Student: This site sets a mixed chemical problem: flat, greasy prolines and an exposed tryptophan sit among positively charged arginines. A binder has to cover the greasy parts without leaving the charges unanswered. The target is a polysaccharide deacetylase family protein from Pseudomonadota, and the binder is a small helical protein of 68 residues.
Target sequence: MSQGTHVNVRNETPPPLRRLDGRTSRICLTFDDGPDPEWTPRFLDVLEEARVRATFFVVGHAARRYRTLLRHIAAAGHEIGNHTYAHRHPWTLTPTDARREVEDGSAAIADVLGQAPRLFRPPHGRLRPTMTEAAGAQGQRTVLWSLSARDWGAFAQASRIESRLSRAAAGDIVLMHDGRNRRNHPWETLHALPALLGRLRKAGLEPKPIPPQAATGRRQKHTGPSQPAGSRGGARAAVGSVSSP
Starting binder sequence: MTKEEFEEYIKKTNKEFEEEMKVMKKWYEEDPSYYGFKGKTKKWIDKYIKRFYKFWEKILKKQWKKFK

Folding the sequences together gives this model.
């Protein structure tokens, strides 16, 4: 029974991971668009003080430029994921260039760390079949999120980030940004982070890196009978939330 | 690159794009909520796909300008 990972009715590539199995006390904090020499070190300090580990989806050209910083992230026990080489918008690429963005991002990280990343997240969360396939061929699981800080744009104040993240729960994969661009507000995220960590500690939730072999977060099917798409995980996820700076 | 080689490249690239679009349509048919289409009407999904084709047309025009 191998041909048919048709148990996965979508295709032979595992579906994107949006959340963890609901029986875990684990929560995964994730940070996109780094390494950023100004902001990433400050996030690392906060995470170290709280004694937690996270997942960083890094842009390949930044990984090559800030090699020492990338090595520090990894040495601190955080997971490193592939966020393409240049963070180009997936819809602006030919299939060949989309594939190359994934492959070059992976190569840049491997050149610096000595091992290929095991996770991939597409720019803006925009799933593109060519990219998910290229990531899978590299042994990388495609990861999205179940809860977003929405730490970009006009409504990215720290108090709003705190409010959005107040419902963080077991199995969540939380989207944040440590990398600065025109729209990301890493200073607001950084300001909100200690309150989030304190709340998680009180709730008994343990921030850990995303395990690359994690089961699909489709716990709505754990009881056997197939469930409509409206089960908790699917309905609660910011479905269609494919936009992210 | 010759004109004939460029035209063959465009033909291959367009074929790859169309195969990719078939996969996206299949995602919608099998589990639209999982792939981010939950609660979206068929009209919205058609508009979303049409927008992706508009981007593709721009890519092709850019490739031809570059060839000249």
């Amino acid at each position: 029974m191998s041909q048919g990972t048709h148990v996965n009715v979508r295709n032979e590539t595992p579906p994107p991971l949006r959340r963890l199995d609901g029986r875990t006390s684990r929560i995964c904090l994730t940070f996109d668009d780094g390494p950023d020499p100004e902001w990433t070190p400050r996030f690392l300090d906060v995470l170290e003080e709280a004694r937690v580990r996270a997942t960083f989806f890094v842009v390949g050209h930044a990984a090559r430029r800030y090699r020492t910083l990338l090595r520090h992230i990894a040495a601190a026990g955080h997971e490193i994921g592939n966020h393409t080489y240049a963070h180009r918008h997936p819809w602006t690429l030919t299939p060949t260039d989309a594939r190359r963005e994934v492959e070059d991002g992976s190569a840049a990280i491997a050149d610096v760390l000595g091992q290929a990343p095991r996770l991939f997240r597409p720019p803006h969360g925009r799933l593109r079949p060519t990219m998910t396939e290229a990531a899978g061929a590299q042994g990388q699981r495609t990861v999205l999120w179940s809860l977003s800080a929405r730490d970009w744009g006009a409504f990215a104040q720290a108090s709003r980030i705190e409010s959005r993240l107040s419902r963080a729960a077991a199995g969540d994969i939380v989207l944040m940004h440590d990398g600065r661009n025109r729209r990301n507000h890493p200073w607001e995220t950084l300001h909100a982070l200690p309150a989030l960590l304190g709340r998680l500690r009180k709730a008994g939730l343990e921030p850990k890196p995303i395990p690359p072999q994690a089961a699909t977060g489709r716990r709505q099917k754990h009881t056997g009978p197939s469930q409509p798409a409206g089960s908790r995980g699917g309905a609660r996820a910011a479905v269609g939330s494919v936009s992210s700076p | 690159m010759t004109k004939e080689e460029f035209e063959e490249y465009i033909k291959k690239t367009n074929k790859e794009f169309e195969e990719e679009m078939k996969v996206m349509k299949k995602w919608y048919e099998e589990d639209p909520s999982y792939y981010g289409f939950k609660g979206k009407t068929k009209k919205w999904i058609d508009k979303y796909i049409k927008r992706f084709y508009k981007f593709w047309e721009k890519i092709l025009k850019k490739q031809w300008k570059k060839f000249k």

Tutor: One caution first: everything said here about binding, poses and outcomes alike, comes from computed structure predictions, not from measurements. The starting design is our first baseline. Its helix 1 and helix 2 both face the target, joined by a loop that also touches it. Each candidate is compared with the baseline of the moment.

Student: Take the first candidate, F17W with E20G, both in the binder's helix 1. How does it do?

Tutor: Predicted affinity falls sharply. In the baseline, binder F17 only grazes target P95 and R128. E20 does much more: it contacts target R128, P129 and T130, forms a salt bridge with R128, and hydrogen-bonds to T130 and to that residue's backbone. The candidate has no reliably predicted pose, so neither new residue can be given contacts. Glycine has no side chain to replace the glutamate's charge, which may matter, but the pair can't separate the two mutations.

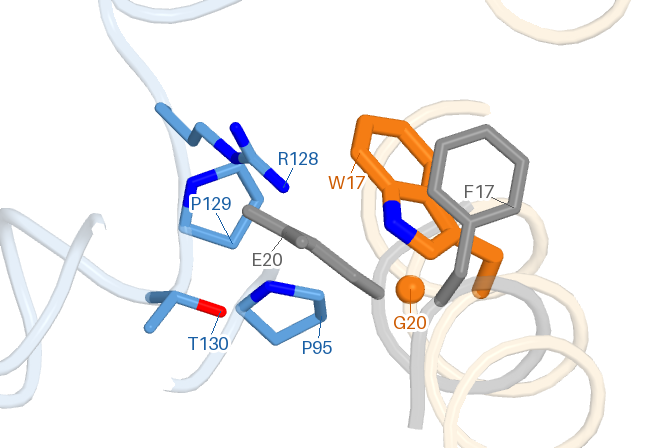
Binder mutations E20G and F17W, old side chains gray and new ones orange, laid onto the earlier pose beside target P95, R128, P129 and T130 in blue. In every panel, a dashed line is a polar contact in that particular model; some don't hold up in repeat predictions, and the text doesn't count them.

Student: Then what does E20A do alone?

Tutor: It is predicted to be very harmful. This time one mutation carries the whole result. Alanine keeps a small side chain but can't form the salt bridge to target R128 or the hydrogen bonds to T130, and again the prediction settles on no dependable pose. The likely reason is the lost negative charge opposite an arginine.

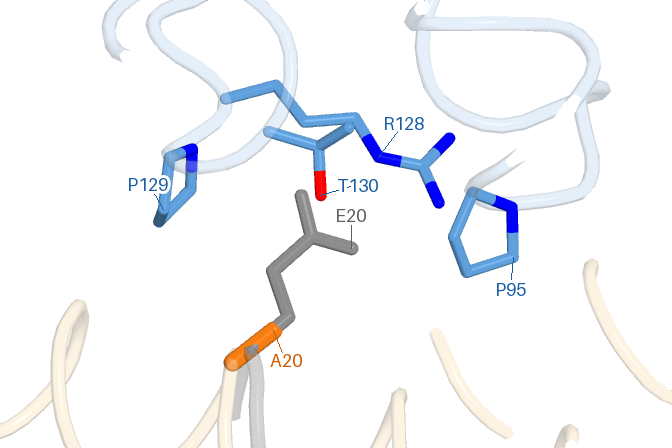
Binder mutation E20A laid onto the earlier pose, near target P95, R128, P129 and T130.

Student: One turn earlier on helix 1 is E16. What about E16L?

Tutor: It is expected to be harmless, with predicted affinity about level. Binder E16 rests against target P95, and L16 does too. The pose moves a little, and binder Y35 picks up target P16. Leucine's greasy side chain plausibly suits a proline as well as glutamate does here. The baseline stays as it was.

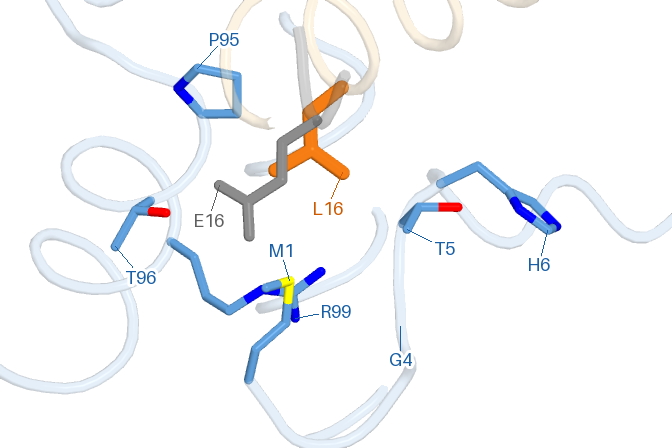
Binder mutation E16L, with target M1, G4, T5, H6, P95, T96 and R99 drawn.

Student: Now T13E together with E20Q, again in helix 1. Glutamine is nearly the same size as glutamate.

Tutor: The pair is expected to hurt badly. Binder T13 had touched target T94, and E20 held R128 and T130; with both mutations, no trustworthy pose emerges. Glutamine is polar but uncharged, so it can't keep the salt bridge, which fits what E20A shows. T13E may contribute too.

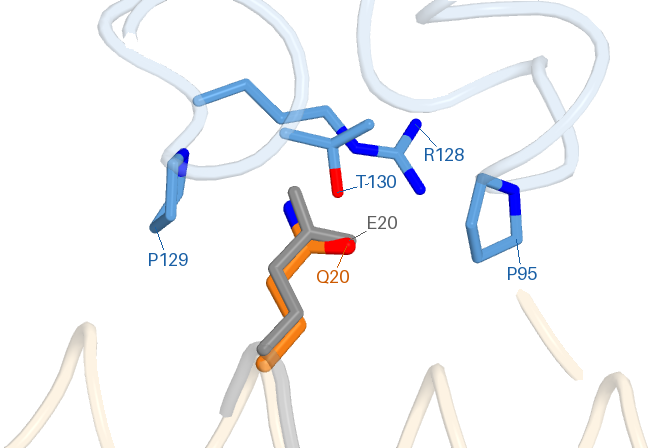
Binder mutation E20Q laid onto the earlier pose, with target P95, R128, P129 and T130.

Student: Next, V23I in helix 1 with F52T in helix 2.

Tutor: Predicted affinity increases greatly, and both mutations carry forward into a new baseline. Binder I23 keeps the valine's contact with target P129. T52 still touches target W91 but gives up R128. The pose shifts: binder F17, E20 and M21 now reach W91, while Y48 and F55 leave it and M24 leaves P129. Perhaps the gain comes from helix 1 covering the tryptophan, but the two mutations arrive together, so neither earns the credit alone.

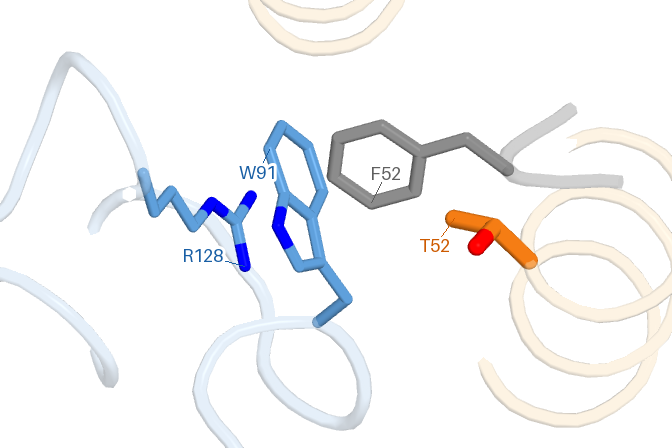
Binder mutation F52T beside target W91 and R128.

Student: On that baseline, try K38L in the loop and Y48W in helix 2.

Tutor: The combination is predicted to be strongly harmful. K38 had no steady target contact, and L38 only brushes target R126. Y48 had rested on R126; W48 turns to target W91 instead. Binder E20 loses its W91 contact, Y34 loses its hydrogen bond to the backbone of target P16, and M24 gains P129. Leaving R126 may be costly, though the two mutations aren't separated.

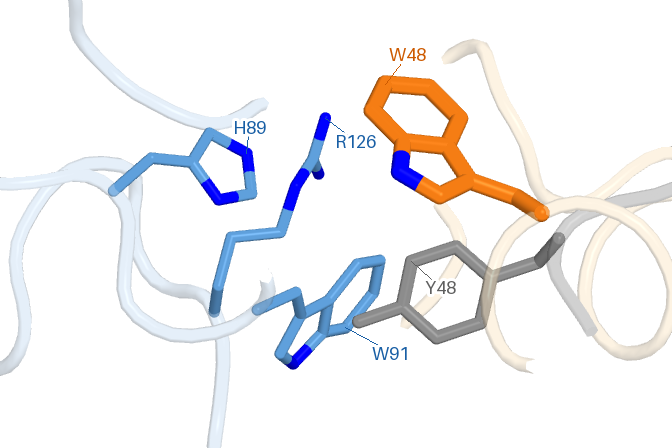
Binder mutation Y48W, with target H89, W91 and R126.

Student: And F55N with Q63S, both in helix 2?

Tutor: Predicted affinity hardly changes, so the baseline stands. Binder F55 sits on target T92, whereas N55 just reaches W91. Q63 had a marginal contact with target T94, and S63 has none that lasts. The pose shifts slightly. These contacts look weaker, and they don't explain why the outcome holds level.

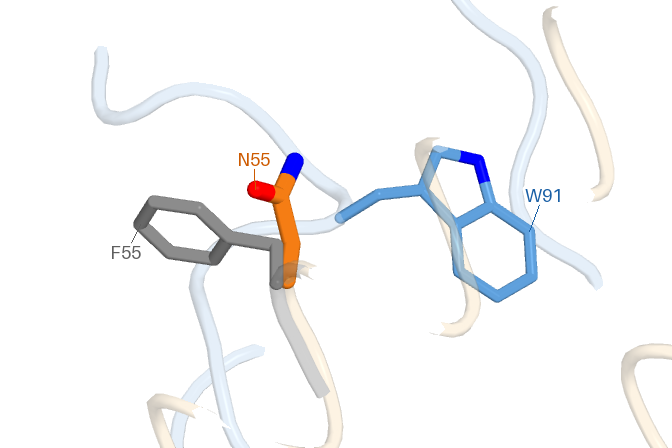
Binder mutation F55N near target W91, with the old binder laid onto the new pose.

Student: F55Y keeps the ring and adds a hydroxyl. Is that gentler?

Tutor: No, predicted affinity drops steeply. The baseline's F55 contact with target T92 can't be traced in the candidate, because its pose is too uncertain. Polarity alone is a poor explanation, since the pair containing asparagine is tolerated. The extra size of tyrosine is one possibility.

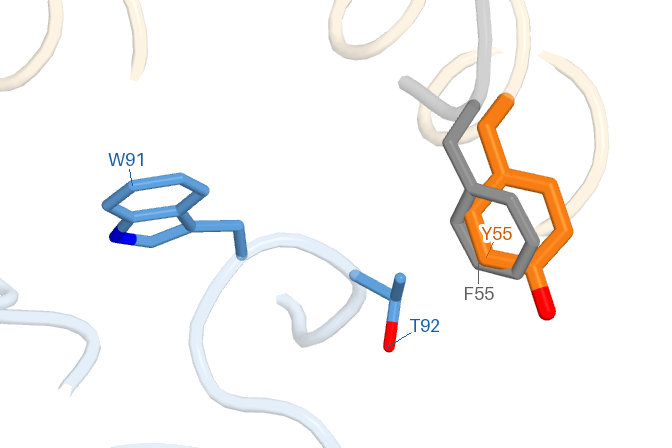
Binder mutation F55Y, with target W91 and T92.

Student: Back to helix 1 for F17E, with F37Y in the loop.

Tutor: This candidate is expected to hurt a great deal. In the current baseline, binder F17 lies against target W91, and F37 barely meets R126. Neither new side chain can be placed with confidence. Swapping a greasy ring for a charge beside a tryptophan is a likely problem, but F37Y comes along with it.

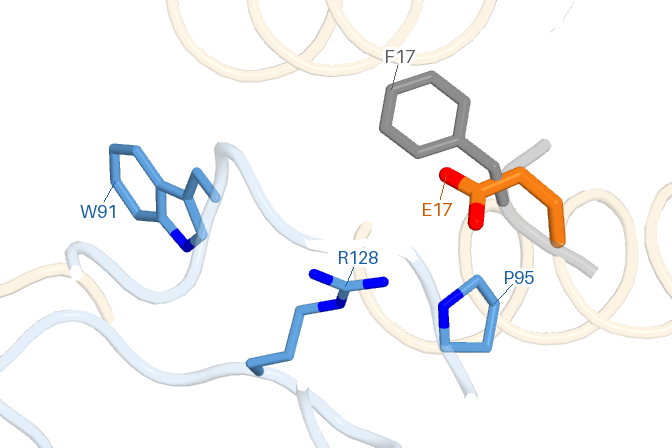
Binder mutation F17E, near target W91, P95 and R128.

Student: How about E16D in helix 1 with K40V in the loop? Aspartate keeps the charge.

Tutor: The two together are predicted to be severely harmful. Binder E16 now contacts target P95 and also forms a salt bridge with R99. D16 keeps the proline but not the salt bridge, perhaps because it is shorter. V40 gains target W91, as does F37, and Y48 hydrogen-bonds to the W91 backbone, while M24 gains P129. Yet F17, E20 and M21 all lose W91. Which mutation drives this remains open.

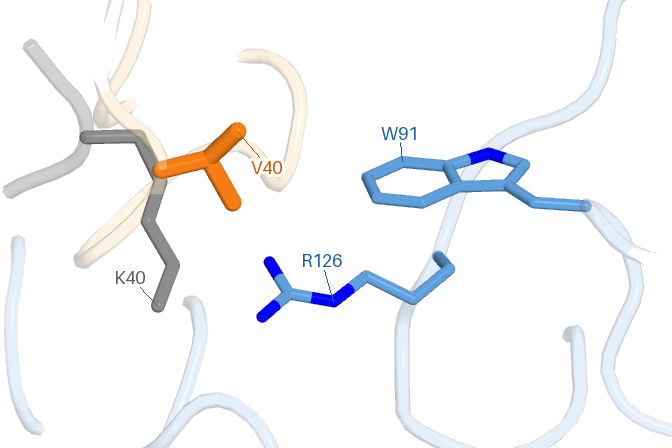
Binder mutation K40V, with target W91 and R126 and the old binder laid onto the new pose.

Student: Does F17T, by itself, tell us more about that phenylalanine?

Tutor: It does: predicted affinity falls by a large margin. The baseline's F17 covers target W91, and with T17 the model finds no convincing pose. Threonine is smaller and has no aromatic ring, so it probably can't cover the tryptophan as well.

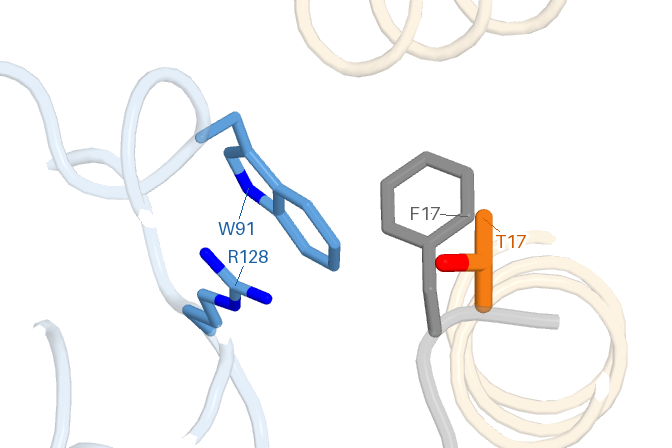
Binder mutation F17T laid onto the earlier pose, with target W91 and R128.

Student: And Y48I alone, in helix 2?

Tutor: It is predicted to be very damaging. Binder Y48 touches target R126, but I48 moves to W91, as W48 did. Binder F17, E20 and M21 lose their W91 contacts, and M24 gains P129. Isoleucine and tryptophan both lack tyrosine's hydroxyl and both leave R126, so that polar group may help hold the baseline's arrangement.

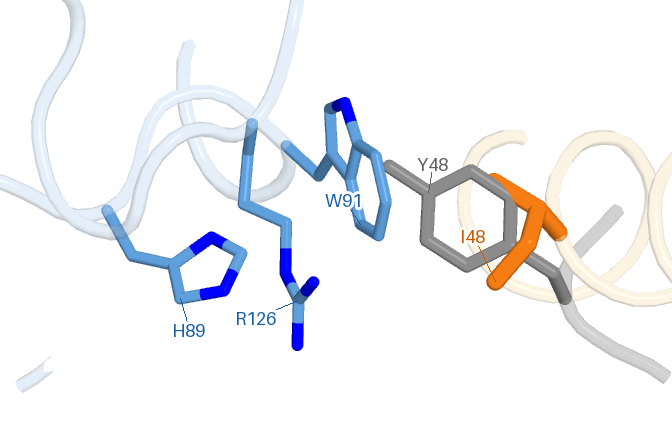
Binder mutation Y48I, with target H89, W91 and R126.

Student: Next is E16Y with M24Q, both in helix 1.

Tutor: Predicted affinity declines heavily. The baseline's E16 has target P95 and the salt bridge to R99, and M24 rests on W91. No pose of the candidate is dependable. Tyrosine can't supply the negative charge, and glutamine is more polar than methionine beside a tryptophan; either change could be responsible.

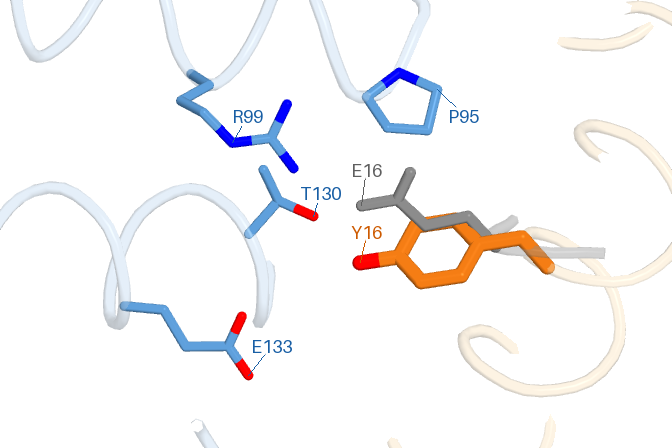
Binder mutation E16Y laid onto the earlier pose, with target P95, R99, T130 and E133.

Student: What of I45V in helix 2, a very small trim?

Tutor: It is expected to hurt, plainly but less than many others. Neither I45 nor V45 has a steady target contact, though the pose shifts. The contacts don't explain the loss. Valine is slightly smaller, so a subtle change in the binder's own packing is possible.

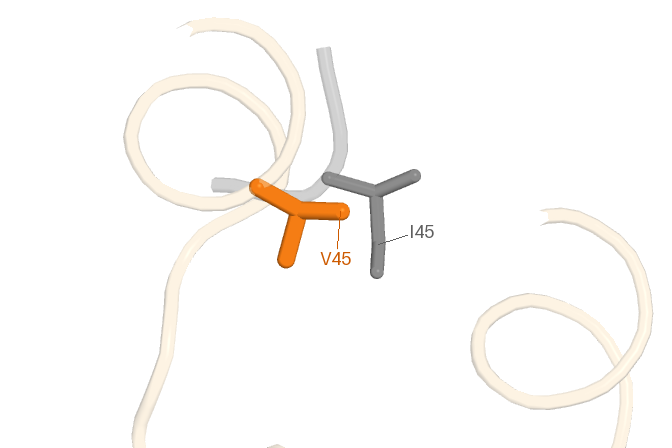
Binder mutation I45V, with no target residue close enough to be drawn.

Student: Y34L, in the loop between the helices?

Tutor: It is predicted to be helpful, a clear gain though not a huge one, and it carries forward. Binder Y34 touches target P15, P16 and R18 and hydrogen-bonds to the P16 backbone. L34 keeps P15 and R18 but gives up P16 and that bond, while neighbouring Y35 gains P15. Leucine's greasy side chain may simply suit this proline-rich patch. The new baseline therefore has I23, T52 and L34.

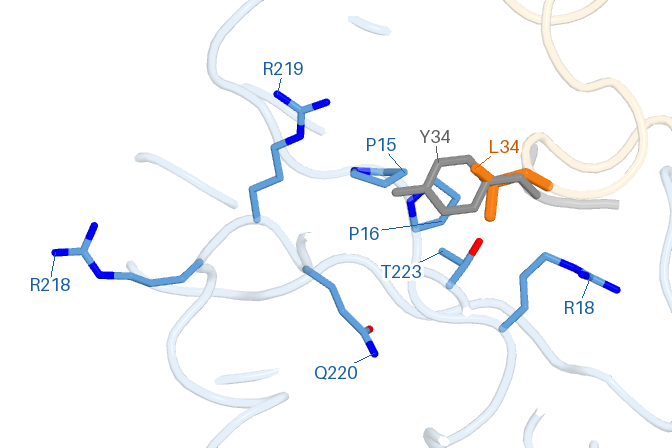
Binder mutation Y34L, with target P15, P16, R18, R218, R219, Q220 and T223.

Student: With L34 in place, is Y48I any different?

Tutor: Hardly: predicted affinity still falls sharply. I48 again trades target R126 for W91. Binder T13 gains P95 and L34 gains P16, yet these additions don't rescue it. Losing tyrosine's polar group near R126 remains a reasonable suspect.

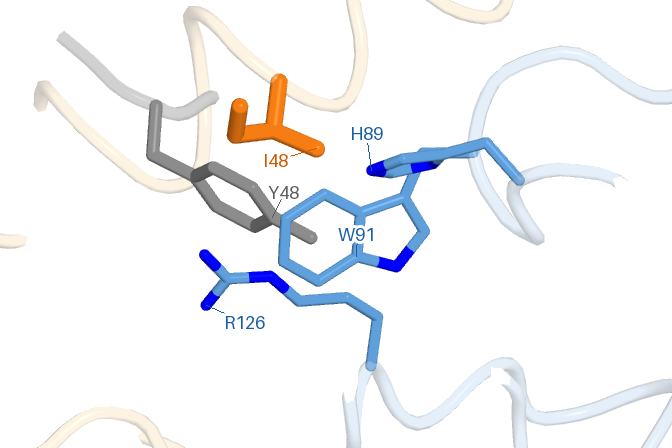
Binder mutation Y48I on the L34 baseline, with target H89, W91 and R126.

Student: Then I49V, also in helix 2.

Tutor: It is predicted to be very harmful, although residue 49 has no steady target contact before or after. The pose shifts, and binder F17, E20 and M21 lose target W91. M24 gains P129, L34 gains P16, and the backbone of L34 hydrogen-bonds to R18. The smaller valine may disturb the binder's own packing, and so its helix 1 contacts.

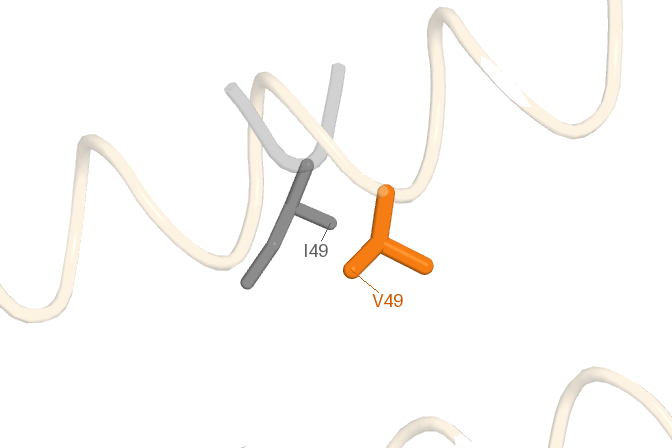
Binder mutation I49V, with the old binder laid onto the new pose and no target residue close enough to be drawn.

Student: And E20Y in helix 1 with I59S in helix 2?

Tutor: This pair is expected to hurt severely. Binder E20 contacts target W91, R128 and P129, with its salt bridge to R128 and hydrogen bonds to T130; I59 covers T92 and L93. The candidate yields no pose worth reading. Tyrosine brings a ring but no negative charge, while serine is small and polar where isoleucine was greasy. Their shares can't be divided.

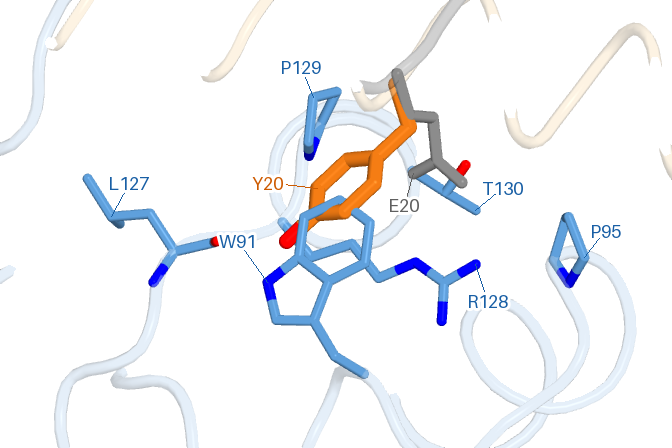
Binder mutation E20Y laid onto the earlier pose, with target W91, P95, L127, R128, P129 and T130.

Student: So which design stands at the end?

Tutor: The baseline with V23I, F52T and Y34L is the overall best, and its predicted affinity is far above the starting design's.
Final binder sequence: MTKEEFEEYIKKTNKEFEEEMKIMKKWYEEDPSLYGFKGKTKKWIDKYIKRTYKFWEKILKKQWKKFK

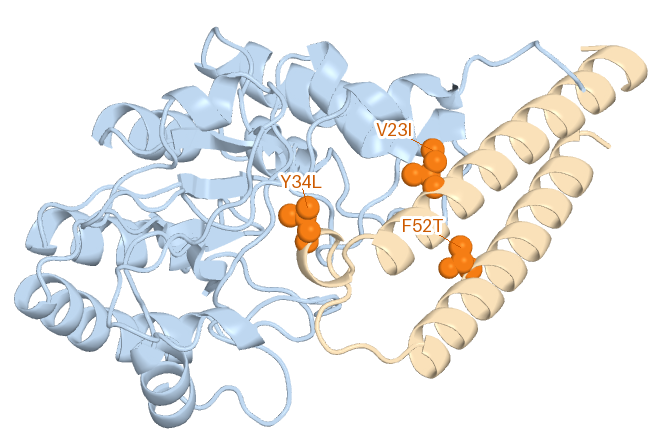
The whole final complex, target pale blue and binder pale orange, with the side chains that differ from the start as orange spheres.

Student: What does this target want from a binder?

Tutor: The predictions favor a negative charge at binder position 20, facing target R128 and T130. Alanine alone fails there, and glycine, glutamine and tyrosine fail in pairs. They also favor phenylalanine at 17, against target W91: threonine alone fails, and tryptophan and glutamate fail in company. At 48 they favor tyrosine by R126, since isoleucine fails on two baselines.

At 34, leucine is preferred to tyrosine beside P15 and R18. Isoleucine at 23, against P129 and R10, and threonine at 52, against W91, are favored only as a pair. Position 16 is less settled: leucine is tolerated on the starting design, but glutamate later gains a salt bridge to R99, and its other replacements are tested only in pairs. At 55, avoid tyrosine; asparagine passes alongside Q63S. W27, W56 and I59 also supply greasy contacts in the final design, but the first two are never varied and I59 only in a pair.

Finally, treat I45 and I49 with care. They don't steadily touch the target, yet trimming either one to valine is predicted to cost affinity.